Q: The target is RAN guanine nucleotide release factor, and the binder is a 65-residue minibinder.

Target sequence: MDSSGGQPLFGGAFSAHLPPASVDVSELRQVPDNQEVFVHPSTDQSVIVELLEYQAGVPDDSAARHHFEDLAGSAAGSEVLSQEPLAPQLLALTGCRSAWCLTARQLVAKFNEEAQNEVRLHLALLRLPQHHTDLLLSFNHPTHIHPLSSSATAPHASSGPSPAPWTVDDFTTLVCSLRLLDPSIFG

Starting binder sequence: GRRLKVERRGGRFVVYYDDDPEDEEDEEAEQIAEFFNSDEFKERFGDNPSYRQITQQLVLVFLLR

A: The structures and binding effects discussed here are all computed predictions, not measurements.

Q: The first round is V59S, in the binder's helix 3. Is this variant predicted to retain less affinity than the starting design?

A: No, it is predicted to retain about the same. Neither version can be placed reliably on the target, so there are no contacts to show what trading a hydrophobic valine for a small, polar serine does. The starting design remains the current lead.

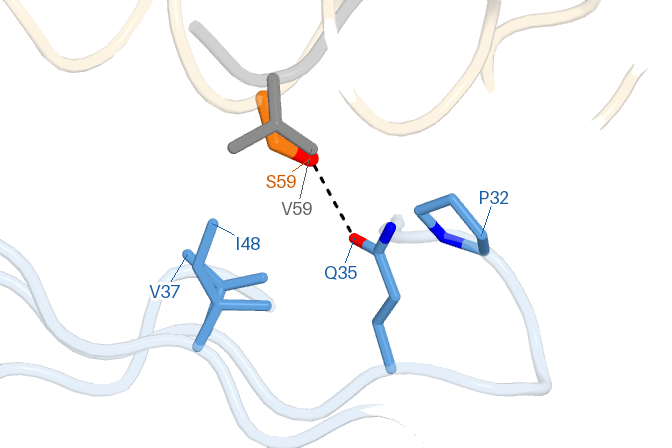
V59S near target P32, Q35, V37 and I48, with the old side chain in gray, the new one in orange and target residues in blue. Here and below, any dashes link polar atoms that lie close in one sampled model; the text counts only contacts that most of the models share.

Q: Is R65Y, at the end of the binder's tail, bad news for predicted binding?

A: No, it's good news, and R65Y is carried forward in the current lead. With arginine the binder has no dependable position on the target, while with tyrosine it settles into one. Yet the aromatic ring only grazes target V39, so its own contacts don't explain the gain.

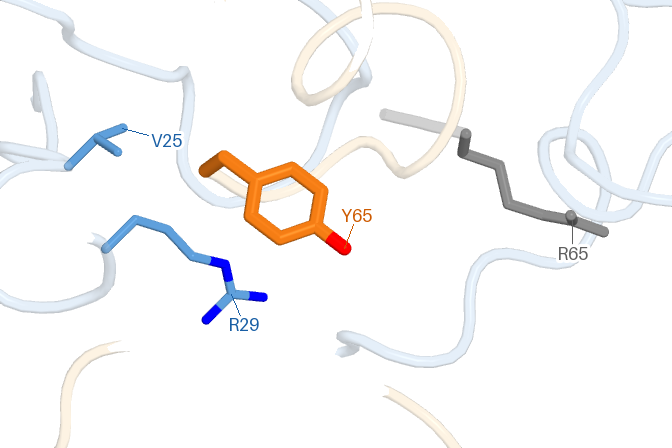
R65Y near target V25 and R29, with the old binder laid onto the new pose.

Q: Where does Q53Y, in helix 3, stand relative to the current lead in modelled binding?

A: Behind it. Binder Q53 hydrogen bonds to the backbone of target D70, and with tyrosine the whole binder's placement becomes uncertain. A slim, flexible amide may reach that backbone in a way a bulky ring cannot. Q53 stays.

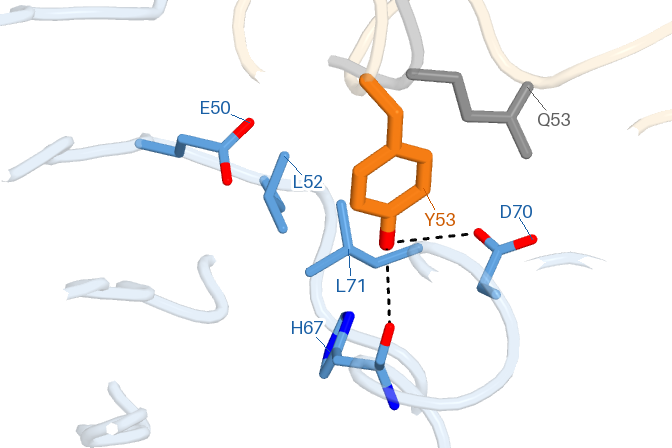
Q53Y with target E50, L52, H67, D70 and L71.

Q: Tell me plainly whether L4F, in strand 1, is expected to help or harm binding.

A: Neither, really. Binder L4 rests against target R29 and makes backbone-to-backbone hydrogen bonds with target L28 and Q30. Phenylalanine keeps the R29 packing and the Q30 bond, though not the L28 bond. Much of this contact runs through the main chain, which may be why a larger side chain adds nothing. The current lead keeps L4.

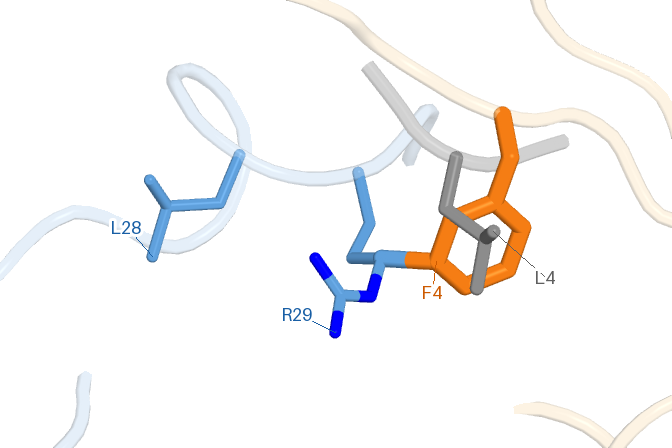
L4F beside target L28 and R29.

Q: How would R3E, in the loop just before that strand, change the predicted interaction?

A: It likely wouldn't change it. Binder R3 hydrogen bonds to the backbone of target S26 and lies against target L28 and R29. Glutamate gives up that bond and lies against target R29 and Q30. Elsewhere, binder L4 loses its backbone bond to target L28, while binder Y65 picks up packing there. Since even reversing the charge is tolerated, position 3 seems undemanding. R3E is not kept.

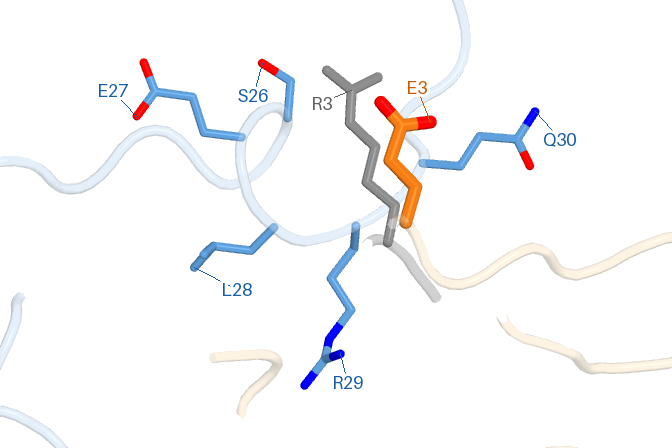
R3E alongside target S26, E27, L28, R29 and Q30.

Q: Would T55N, in helix 3, be preferred over the current lead for engaging the target?

A: No, the current lead is predicted to bind better. Binder T55 both hydrogen bonds to target Q35 and packs against it, whereas the asparagine variant has no reliable bound arrangement. Asparagine can form hydrogen bonds too, so polarity alone seems insufficient. Threonine's compact, branched shape may put its hydroxyl and methyl groups where they are needed.

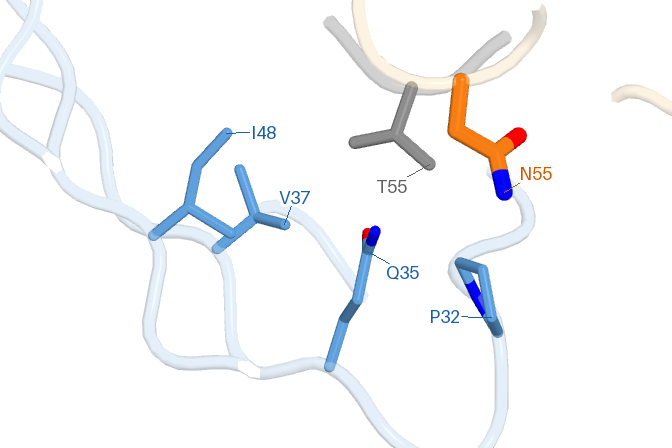
T55N with target P32, Q35, V37 and I48.

Q: Does R52Y, also in helix 3, retain less computed affinity than the current lead?

A: No, its computed affinity is about the same. Binder R52 forms salt bridges with target E50 and D70, hydrogen bonds to the backbone of target H67, and packs against target L52 and L71. Tyrosine replaces all this with packing on target E50, L71 and L136. The backbone of binder Y51 gains a bond to target Q35, while binder E43 and R44 lose their backbone bonds to target S74. Ring packing may offset the lost polar contacts, but with no net gain, R52 stays.

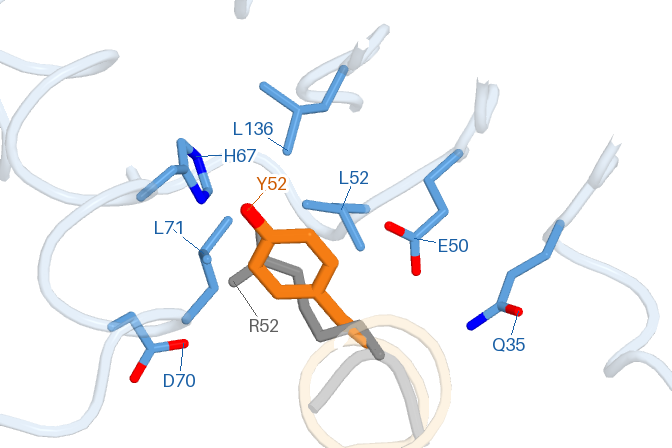
R52Y among target residues including E50, L52, H67, D70, L71 and L136.

Q: Is E43T, in helix 2, bad news for binding in the predictions?

A: No, neither good nor bad. Binder E43 bonds to target S74 through its backbone, and threonine makes only a glancing contact with that serine. The glutamate side chain has no target partner to lose, which probably explains the indifference. The current lead is unchanged.

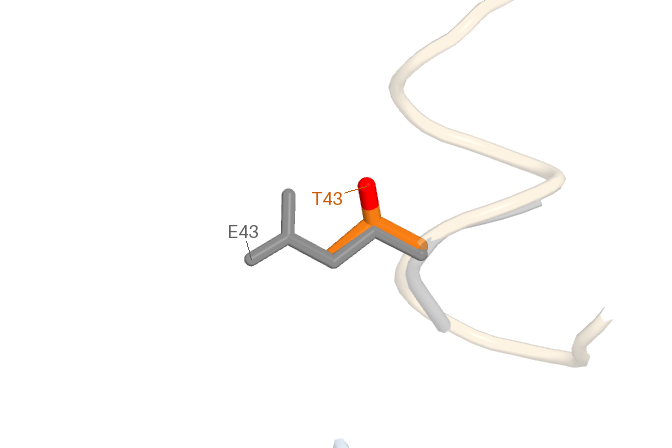
E43T, with no target residue close enough to be drawn.

Q: Where does L60F, in helix 3, stand against the current lead in predicted binding?

A: Behind it. Binder L60 nestles against target V108, V119 and N140, and its backbone hydrogen bonds to target K110. With phenylalanine, no convincing complex emerges. Both side chains are hydrophobic, so the likely problem is fit: a spot that suits leucine may lack room for a larger, rigid ring. L60 is retained.

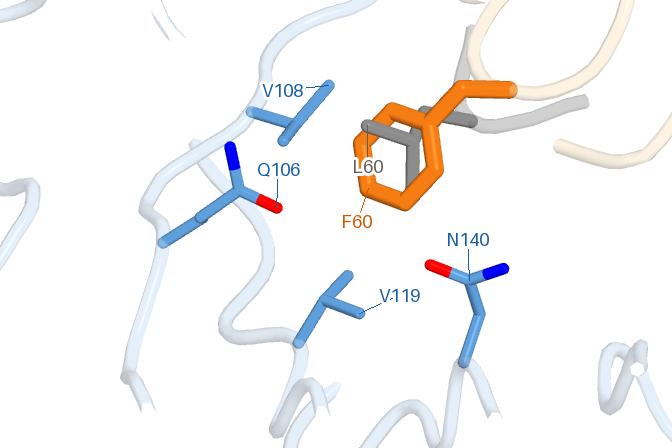
L60F with target Q106, V108, V119 and N140.

Q: Back at position 52, does R52W help or harm modelled binding?

A: Neither, really. Like tyrosine, tryptophan gives up arginine's salt bridges and lies against target E50, L71 and L136. Binder E43 and R44 again lose their bonds to target S74, and binder Y65 gains contact with target K110. This patch of the target mixes acidic and hydrophobic residues, so it appears to accept either a long positive side chain or an aromatic one. The current lead keeps arginine.

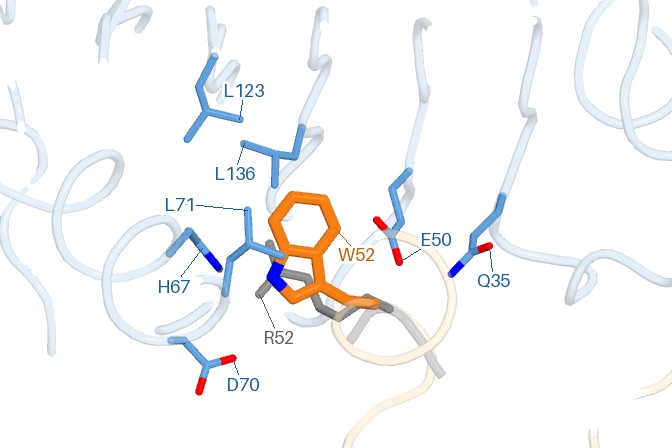
R52W among target residues including E50, H67, D70, L71, L123 and L136.

Q: How would Y51D, next door in helix 3, change the interaction with the target?

A: It is predicted to strengthen it greatly, and Y51D joins R65Y in the current lead. Tyrosine and aspartate both sit against target P32, so the contact changes lie elsewhere. Binder V61 gains a backbone-to-backbone hydrogen bond with target F111, and binder L64 comes to rest on target V25. Meanwhile, binder E43, L60 and L63 lose contacts with target S74, V119 and D44, respectively.

Aspartate often stabilizes the beginning of a helix, and a smaller residue might let this one seat differently. Those are inferences, as the local contact doesn't account for so large a gain.

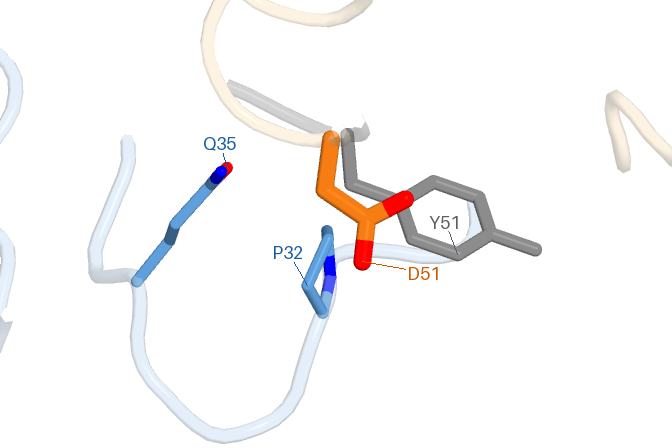
Y51D beside target P32 and Q35.

Q: Would F45D, in helix 2, be preferred over this current lead?

A: No, the current lead is expected to bind better, so F45 stays. Its ring covers target A72 and G73, whereas aspartate scarcely reaches A72. Binder R44 also loses its bond to the backbone of target A72, and binder L58 leaves target R29. New contacts from binder R52, Q56 and L60 to target E50, Q106 and V119, respectively, don't make up for it. Alanine and glycine offer a ring a surface to lie on but no positive charge, which probably makes a short acid a poor match.

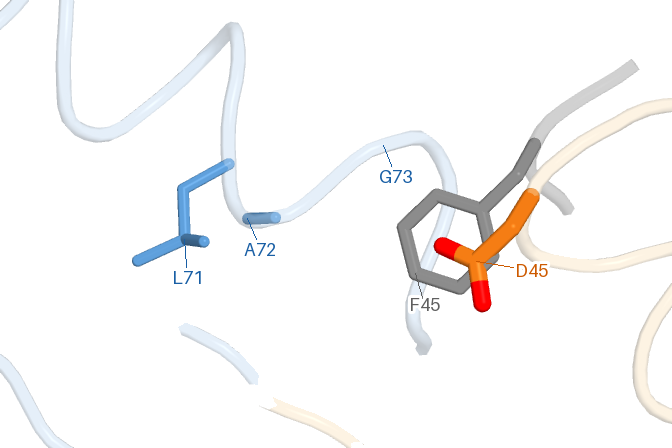
F45D with target L71, A72 and G73.

Q: Is L64E, in the tail, predicted to retain less affinity than the current lead?

A: No, its predicted affinity is about the same. Binder L64 touches target V25, while glutamate finds no lasting partner. Binder V59, V61 and L63 lose contacts with target S46, F111 and K110, respectively, but binder Y65 gains packing on target S42 and T43. The tail may rearrange to compensate. The V61 backbone bond is among the losses, which suggests that it alone doesn't explain the gain from Y51D. L64 stays.

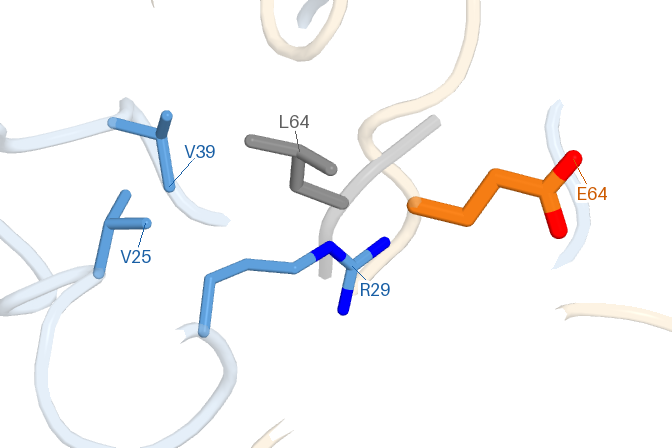
L64E near target V25, R29 and V39.

Q: Is L63P, also in the tail, bad news for computed binding?

A: No, it's very good news: predicted binding improves by a large margin, and L63P enters the current lead. Leucine contacts target K110, while proline contacts both target K110 and D44. Binder R3 gains a bond to the backbone of target S26, the backbone of binder F62 bonds to target R29, and binder L64 reaches target L28. Binder L60 loses its backbone bond to target K110. Proline restricts the main chain, so it may hold the segment after helix 3 in a shape that fits the target.

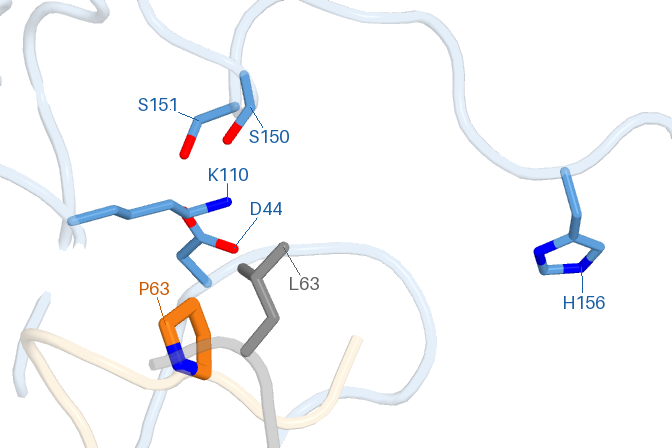
L63P with target D44, K110, S150, S151 and H156.

Q: Where does Y65R, which restores the original last residue, stand relative to the current lead in predicted binding?

A: About level with it, so Y65 stays. Tyrosine now lies against target V23, V39 and P41. Arginine instead packs against target S42 and T43, hydrogen bonds to their backbones and forms a salt bridge with target D44, though it also sits near the like charge of target K110. Binder L60 regains target V119, and binder L4 loses its packing on target R29. Tyrosine's advantage in the earlier round thus seems to depend on context: with D51 and P63 present, either residue serves.

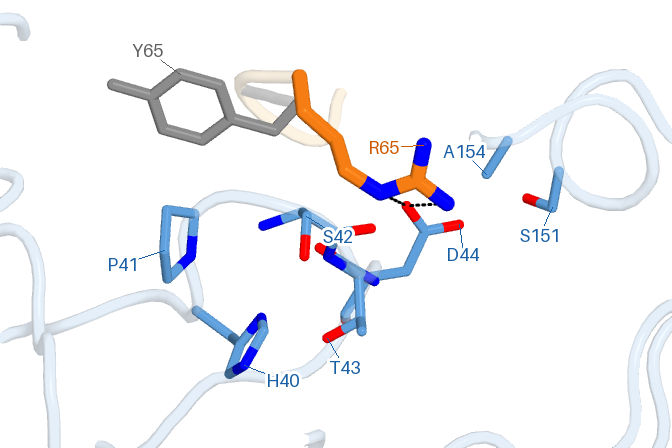
Y65R near target residues including H40, P41, S42, T43 and D44.

Q: Which design comes out best overall?

A: The one carrying Y51D, L63P and R65Y. It is predicted to bind far better than the start, with a confidently modelled interface.

Final binder sequence: GRRLKVERRGGRFVVYYDDDPEDEEDEEAEQIAEFFNSDEFKERFGDNPSDRQITQQLVLVFPLY

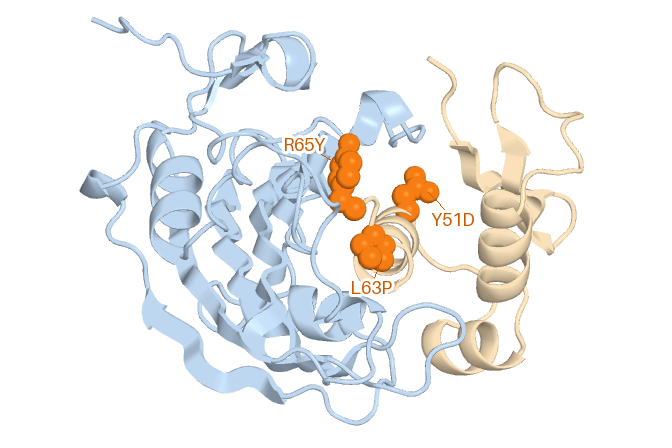
The whole final complex, with the target in pale blue, the binder in pale orange and the side chains that differ from the start as orange spheres.

Q: What does this target want from a binder?

A: The predictions favor an interface built around binder helix 3, with glutamine at 53 reaching the backbone of target D70, threonine at 55 against target Q35, and leucine at 60 against target V108 and N140. They strongly prefer aspartate to tyrosine at 51, while 52 accepts arginine, tyrosine or tryptophan. Beyond that helix, they favor phenylalanine at 45 over target A72 and G73, and proline at 63 beside target D44 and K110.

Binder positions 3, 4, 43 and 64 tolerate the mutations tried, as does 65 once D51 and P63 are in place. Position 59 remains an open question, since neither design in that round has a reliable placement. The changes to avoid, by these predictions, are bulky rings at 53 or 60, asparagine at 55, and a short acid in place of the ring at 45.